Scientist: The target is a VOC domain-containing protein: MADYFTHFSCLLDVGTPENAARALDLYNRLSEAGASEEPPSEGFLLSIQPEHGGTQLWMHDDVTGDPERLIQFVKRCATEFGLSGRWGFQYANTCSKPRLDGFGGGAHVLDLATGETVDWIYTDGWLDQTLSDEGGPL

The starting binder is a nanobody, numbered sequentially rather than by an antibody scheme: QVQLQESGGGLVQAGGSLRLSCVASGRTSSLYENVWFRQAPGKERKFVAAIMSSDPGYAESVKGRFTISRDNAKNTVHLQMNSLKPEDTAVYYCHSRSRSTGGSYWGKGTQVTVSS

In silico complex, binder last:
Amino acid sequence: MADYFTHFSCLLDVGTPENAARALDLYNRLSEAGASEEPPSEGFLLSIQPEHGGTQLWMHDDVTGDPERLIQFVKRCATEFGLSGRWGFQYANTCSKPRLDGFGGGAHVLDLATGETVDWIYTDGWLDQTLSDEGGPL
Amino acid sequence: QVQLQESGGGLVQAGGSLRLSCVASGRTSSLYENVWFRQAPGKERKFVAAIMSSDPGYAESVKGRFTISRDNAKNTVHLQMNSLKPEDTAVYYCHSRSRSTGGSYWGKGTQVTVSS
């Protein structure tokens, strides 16, 4: 039997230590509200990094993760704290066995002020286009 | 634990439109990475479009013509296909991963045929 995993590790700068504390509080409330869901996890772990004035959140998977929940959390922080600029992360999809559909991943970038995606690369799509005549010259 | 079922395929003339649906059932709350692929006869399966947290991504060959969307209340992902070309003829598959089961799930596919 094969198991499939998604991994990521990234930072979000929320601007102030007060915003970092608010973000952790939000994360804890979301974690409690989702405790009856299956699975009950938020799809990532969060901690405040002490470097750079305590304004950075470290967000990463635990064995596996949910990049959709990560993105949703970042969008919510951006709205609630009035963040601006671009934020992005990359993620890896893996499998316990060398299956043809077992590996991949992507990278995702948001405009924090609007919450809109600036761009998203999905490795399957990039490979298909780059290997194909349909995509043309890059 | 999870079943995906596509619908909405068929025969259409070039320039026409079709709307595909992929309905998920079973333990769907942990599904993520909702993707459409397609496979033309004699070719390998190719990426078409994906949606993550309401954010779509598209293969270059379908940008501006295809729109992916998701209805979380109905556990359904849609692919609206406009301005169809004969080159779009393929079996279309939906795919997702589950965080809770550690599984990778594929639908059985729905045929789209675009005639000139």
């Amino acid at each position: 039997m094969a198991d499939y995993f998604t991994h990521f590790s990234c930072l979000l700068d929320v601007g102030t230590p007060e915003n970092a504390a608010r973000a952790l509080d939000l994360y804890n409330r979301l974690s409690e509200a989702g405790a009856s869901e299956e699975p009950p996890s938020e799809g990532f772990l969060l901690s405040i990094q002490p470097e750079h004035g305590g304004t950075q959140l470290w967000m990463h998977d635990d064995v596996t993760g949910d990049p959709e929940r990560l993105i949703q959390f970042v969008k919510r922080c951006a709205t609630e704290f009035g963040l601006s600029g671009r934020w992005g992360f990359q993620y890896a999809n893996t499998c316990s066995k060398p299956r043809l559909d077992g590996f991949g991943g992507g990278a995702h970038v948001l405009d924090l002020a609007t919450g809109e995606t600036v761009d998203w690369i999905y490795t399957d799509g990039w490979l298909d286009q780059t290997l194909s005549d349909e995509g043309g010259p890059l | 634990q999870v079943q995906l079922q596509e619908s909405g395929g068929g025969l259409v003339q070039a320039g026409g439109s079709l709307r595909l649906s992929c309905v998920a059932s079973g333990r769907t709350s942990s599904l993520y990475e909702n993707v459409w692929f397609r496979q033309a006869p004699g070719k390998e399966r190719k990426f078409v479009a994906a949606i993550m947290s309401s954010d779509p991504g598209y293969a270059e060959s379908v940008k501006g013509r295809f729109t992916i969307s998701r209805d979380n209340a109905k556990n359904t992902v849609h692919l609206q296909m406009n301005s169809l070309k004969p080159e779009d003829t393929a079996v279309y598959y939906c795919h997702s991963r589950s965080r809770s089961t550690g599984g990778s799930y594929w639908g059985k596919g729905t045929q789209v045929t675009v005639s000139s």

Where do they meet?

Colleague: The nanobody's CDR2 lies against target Glu68, Ile71 and Trp120, and its framework covers target Tyr122, Asp124 and Asp128. CDR1 and CDR3 reach target Tyr4, Thr6, Glu38, Pro39 and Asn93. All structures and binding effects here are computed, not measured.

Scientist: Is binding impaired by mutating binder Asp55 to Gly?

Colleague: Yes, predicted binding is severely impaired. This CDR2 aspartate forms a salt bridge with target Lys75 and hydrogen bonds with His108 and Thr117. The mutant cannot be placed reliably, suggesting that the starting design depends on those contacts.

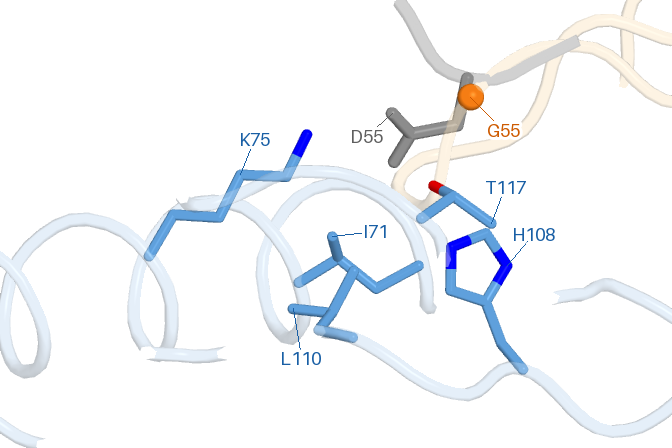
Asp55 to Gly, overlaid on the earlier pose, with the old side chain gray, the new residue orange and target Lys75, His108 and Thr117 blue. These views use one predicted model apiece and draw its polar contacts as dashes; a bond that most other predictions lack is treated as absent in the text.

Scientist: How does predicted affinity change with Ser30 to Asn, Met52 to Phe and Gly103 to Ser?

Colleague: It falls sharply, and the pose becomes uncertain. Originally, binder Ser30 rests on target Pro39, Gly103 grazes target Tyr4, and Met52 nestles among target Pro67, Glu68, Ile71, Tyr91 and Trp120. A rigid ring may fit poorly where flexible methionine sits, but the mutations aren't tested separately.

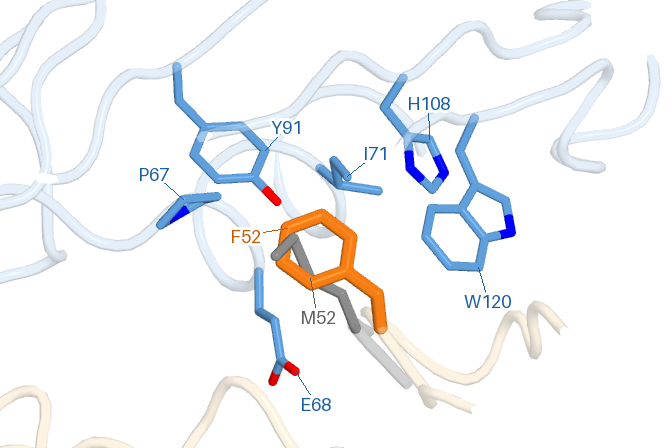
Met52 to Phe among target Pro67, Ile71, Tyr91 and Trp120.

Scientist: Is combining Ser29 to Gln, Val35 to Leu and Gly102 to Ser an upgrade?

Colleague: No, more of a predicted sidegrade, so the starting design remains the current lead. Binder Ser102 adds contact with target Asp3, and Leu35 meets target Tyr122 as valine does. However, binder position 29 loses its hydrogen bond to the target's Glu38 backbone, and binder Glu33 lets go of Tyr122. Gains and losses may cancel.

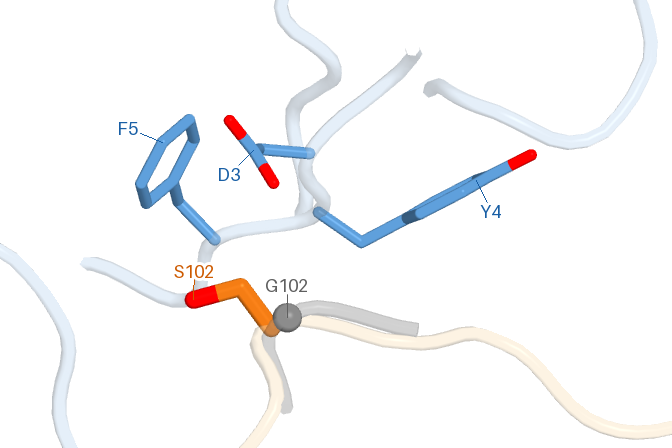
Gly102 to Ser beside target Asp3, Tyr4 and Phe5.

Scientist: Do Arg27 to Gly and Gly103 to Phe impair binding?

Colleague: Yes, badly, in the prediction. Removing the CDR1 arginine forfeits a salt bridge with target Glu38, while phenylalanine adds bulk to CDR3 near target Tyr4. No dependable pose emerges, and either mutation could be responsible.

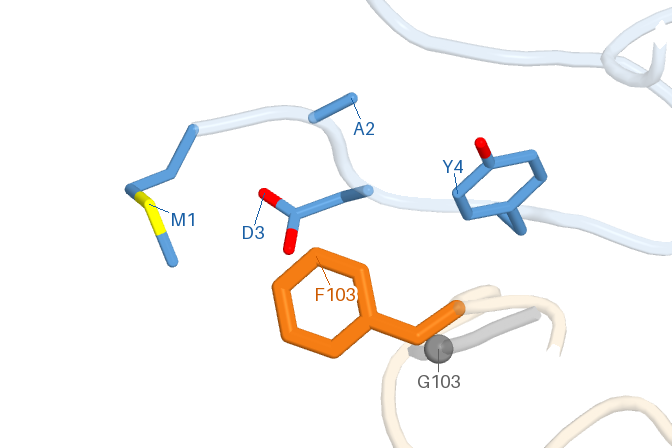
Gly103 to Phe, overlaid on the earlier pose, near target Ala2, Asp3 and Tyr4.

Scientist: Describe the change in predicted affinity from Gly57 to Leu.

Colleague: It rises, and this becomes the current lead. The CDR2 glycine only brushes target Trp120, whereas leucine lies against both Trp120 and Tyr122. Covering those aromatic rings with a hydrophobic side chain probably explains the gain.

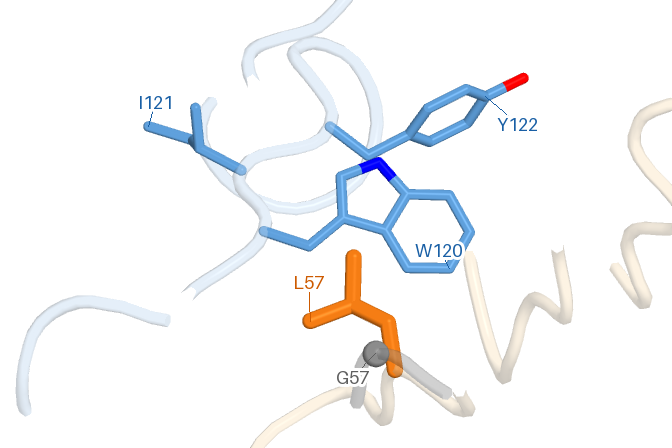
Gly57 to Leu beside target Trp120, Ile121 and Tyr122.

Scientist: Is Arg97 to Val an upgrade on that?

Colleague: No, a large predicted downgrade. The CDR3 arginine stretches along target Tyr4 and Asn93, while valine makes no lasting contact. It seems too short to reach.

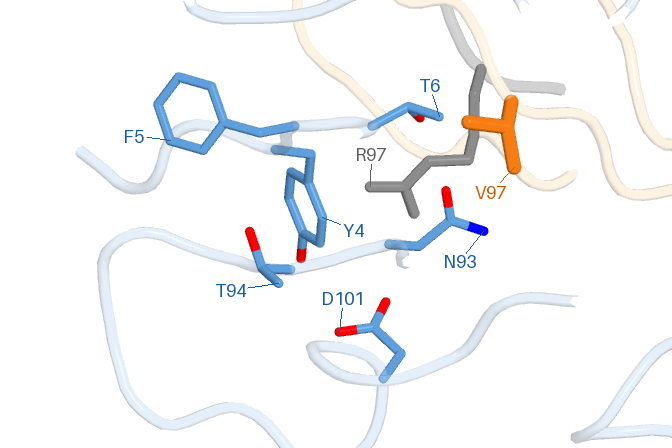
Arg97 to Val near target Tyr4, Asn93 and Asp101.

Scientist: Is binding impaired by Arg97 to Leu?

Colleague: Yes, predicted binding is impaired, though less drastically. Leucine only skims target Thr6 and Asn93 and misses Tyr4. Hydrophobic bulk apparently cannot replace arginine's reach and polar tip.

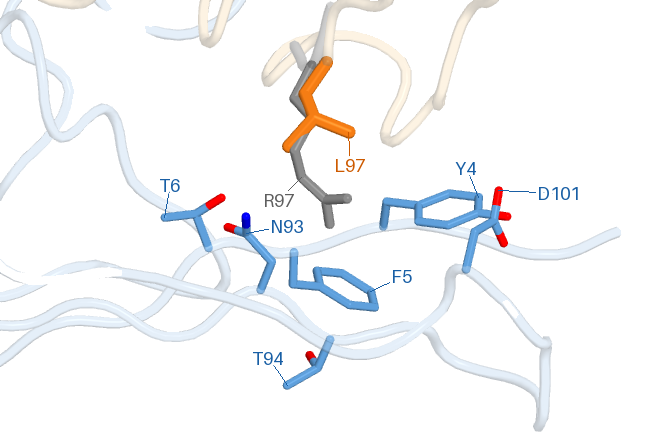
Arg97 to Leu near target Tyr4, Thr6 and Asn93.

Scientist: What happens to predicted affinity with Arg97 to Lys, Gly103 to Thr and Ser104 to Arg?

Colleague: It falls steeply. Binder Arg104 keeps contact with target Tyr4 and adds a hydrogen bond to the Asp101 backbone, but Lys97 hardly reaches target Asn93, and Thr103 finds no stable partner. Positive charge alone may be insufficient at position 97, although this round doesn't isolate that.

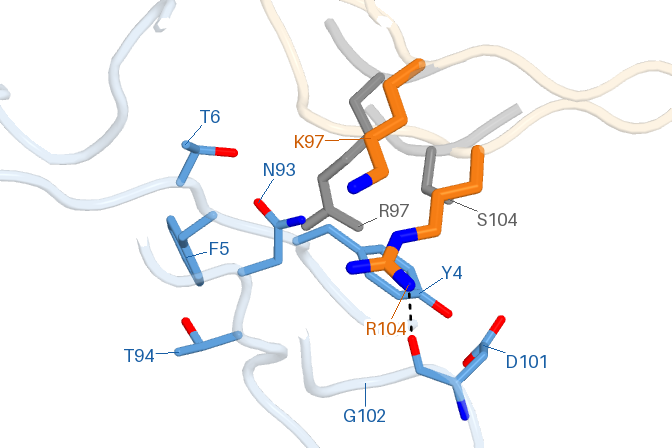
Arg97 to Lys and Ser104 to Arg near target Tyr4, Asn93 and Asp101.

Scientist: Do Val35 to Arg, Ala50 to Met and Asp55 to Ser make an upgrade?

Colleague: No, a predicted downgrade. Binder Arg35 gains a salt bridge with target Asp124, and Met50 spans target Trp120 and Tyr122. But position 55 loses its salt bridge with target Lys75, and framework Lys46 and Phe47 lose packing against target Asp128 and Tyr122, respectively. The larger side chains may displace their neighbours.

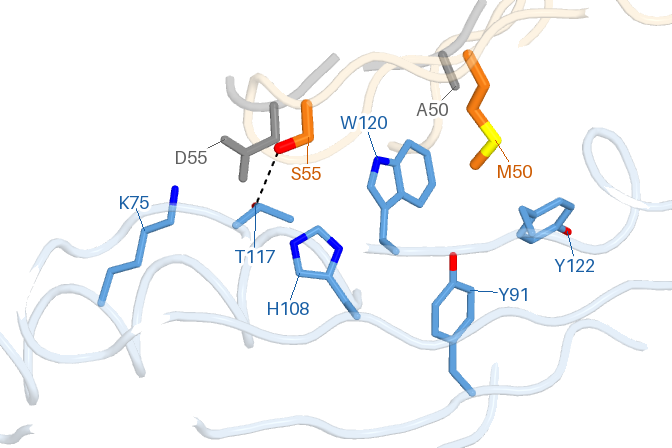
Asp55 to Ser and Ala50 to Met with target Lys75, Thr117, Trp120 and Tyr122.

Scientist: Is binding impaired by Ser29 to Gln, Ser53 to Gly and Gly102 to Tyr?

Colleague: Not at all; it's predicted to be enhanced, and all three join Leu57 in the current lead. Where glycine makes only glancing contact, binder Tyr102 lies across target Asp3, Phe5, Val63 and Thr64, with a backbone hydrogen bond to Tyr4. Binder Gly53 trades packing for a backbone hydrogen bond to target Glu68, while Gln29 gives up the bond to target Glu38. The ring is a plausible contributor, but credit belongs to the set.

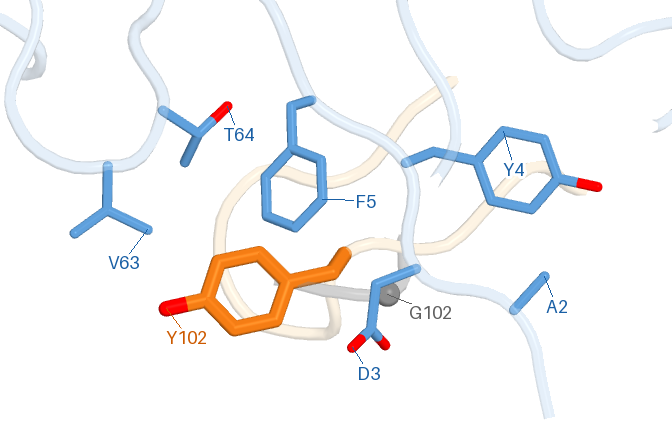
Gly102 to Tyr with target Asp3, Tyr4, Phe5, Val63 and Thr64.

Scientist: Describe the change in predicted affinity from Tyr32 to Leu, Ile51 to Leu and Arg97 to Thr.

Colleague: It falls. In CDR1, Leu32 retains target Asp66 but loses the ring's contacts with Thr6 and Pro67. Binder Leu51, at an already marginal position, has no persistent contact, and Thr97 loses target Tyr4 and Asn93. Shortening residues 32 and 97 may both cost something.

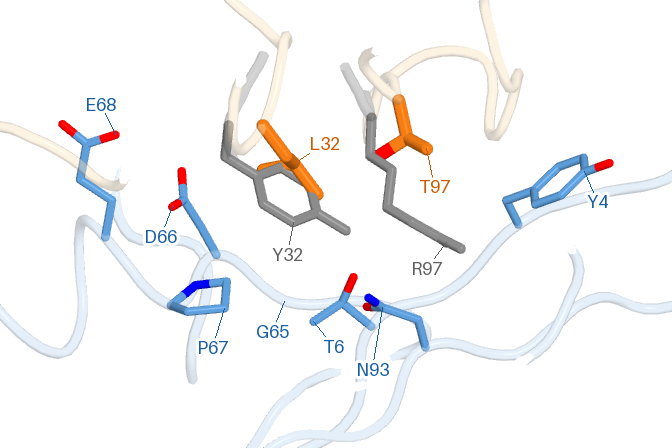
Tyr32 to Leu and Arg97 to Thr with target Tyr4, Thr6, Asp66, Pro67 and Asn93.

Scientist: Is Ser100 to Phe with Tyr102 to Asp an upgrade?

Colleague: No, a major downgrade in modelled binding. Binder Phe100 keeps target Pro39 and adds Glu38, but Asp102 abandons the tyrosine's patch and backbone bond. A carboxylate may also be unwelcome near target Asp3.

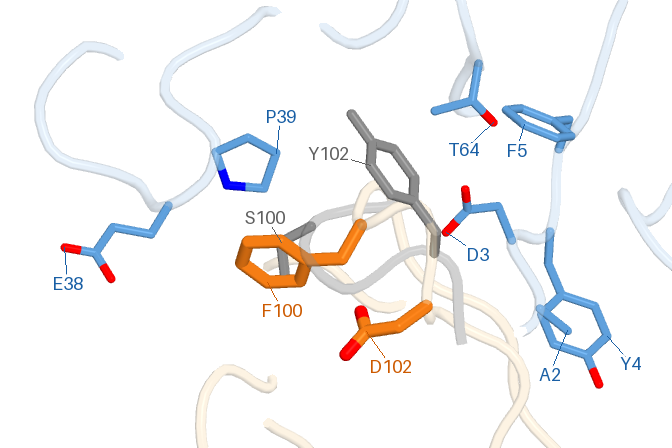
Tyr102 to Asp and Ser100 to Phe near target Asp3, Tyr4, Glu38 and Pro39.

Scientist: Do Tyr32 to His and Asp55 to Gly impair binding?

Colleague: Not at all; predicted binding is enhanced, and both enter the current lead. Binder His32 loses a hydrogen bond to target Thr6 but keeps a ring against Thr6, Asp66 and Pro67. Binder Gly55 swaps the salt bridge for backbone hydrogen bonds to target Thr117 and Trp120, and neighbouring Ser54 now bonds to target Glu116 and Thr117.

Scientist: How does that square with the first round?

Colleague: Gly55 now sits between Gly53 and Leu57, which may let CDR2 settle differently. His32 arrives alongside it, so their contributions can't be separated.

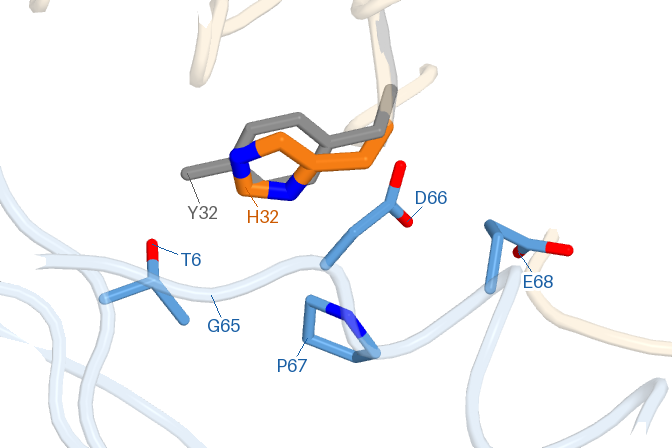
Tyr32 to His beside target Thr6, Asp66 and Pro67.

Scientist: How does predicted affinity respond to Glu33 to Val?

Colleague: It drops sharply, with no trustworthy pose. This CDR1 glutamate hydrogen-bonds to target Asn93 and leans on Tyr122. Valine is shorter and nonpolar, so it probably cannot fill that role.

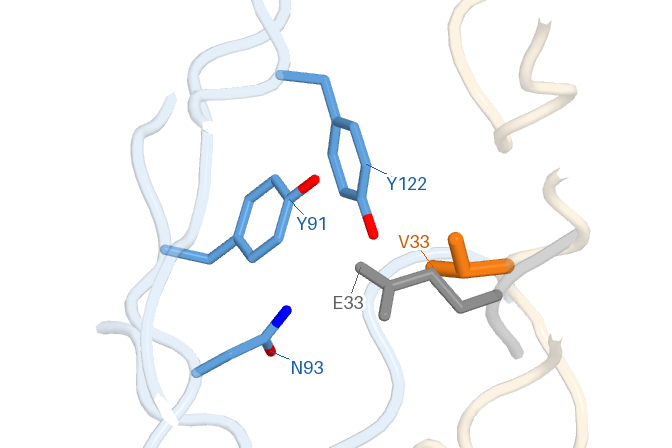
Glu33 to Val, overlaid on the earlier pose, with target Tyr91, Asn93 and Tyr122.

Scientist: Are Pro56 to Thr, Leu57 to Ser and Tyr102 to Gly an upgrade?

Colleague: No, a large predicted downgrade. Binder position 56 stays peripheral, but Ser57 loses leucine's close fit against target Trp120, Ile121 and Tyr122, and Gly102 loses target Phe5, Val63 and Thr64. Uncovering both patches likely accounts for the drop.

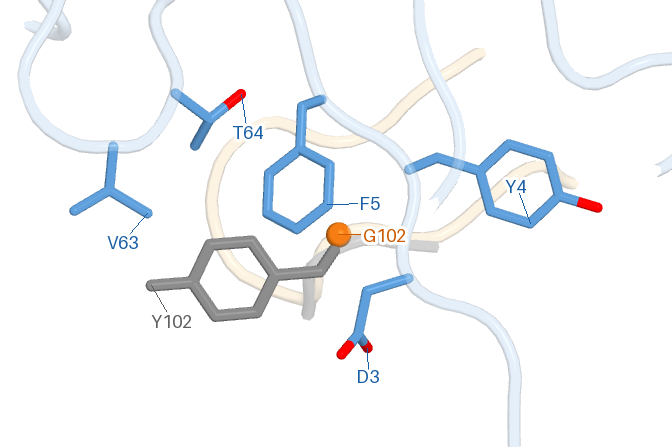
Tyr102 to Gly near target Asp3, Phe5, Val63 and Thr64.

Scientist: Which design is best overall?

Colleague: The lead from round thirteen, carrying Ser29 to Gln, Tyr32 to His, Ser53 to Gly, Asp55 to Gly, Gly57 to Leu and Gly102 to Tyr. Its interface is confidently modelled, and it is predicted to bind far better than the start: QVQLQESGGGLVQAGGSLRLSCVASGRTQSLHENVWFRQAPGKERKFVAAIMGSGPLYAESVKGRFTISRDNAKNTVHLQMNSLKPEDTAVYYCHSRSRSTYGSYWGKGTQVTVSS

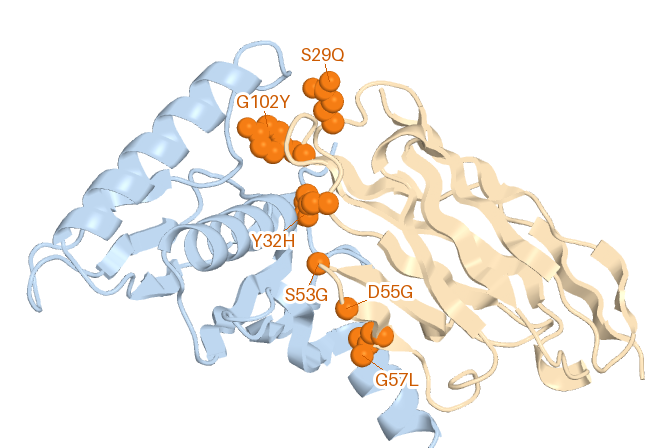
The final complex, with the target pale blue, the binder pale orange and side chains that differ from the start as orange spheres.

Scientist: What does this target want from a binder?

Colleague: The predictions favor a hydrophobic side chain at binder position 57, over target Trp120 and Tyr122, with Arg97 reaching target Tyr4 and Asn93 and Glu33 bonding to that same asparagine. Single mutations support each of these. Combined mutations suggest an aromatic residue at binder position 102, a ring at 32, flexible methionine at 52 and arginine at 27, opposite target Glu38.

They disfavor replacing binder Arg97, putting valine at 33, shrinking 57 and 102, and possibly enlarging Gly103. Position 55 depends on context: the predictions favor aspartate in the starting loop, but accept glycine in a design that also carries His32, Gly53 and Leu57.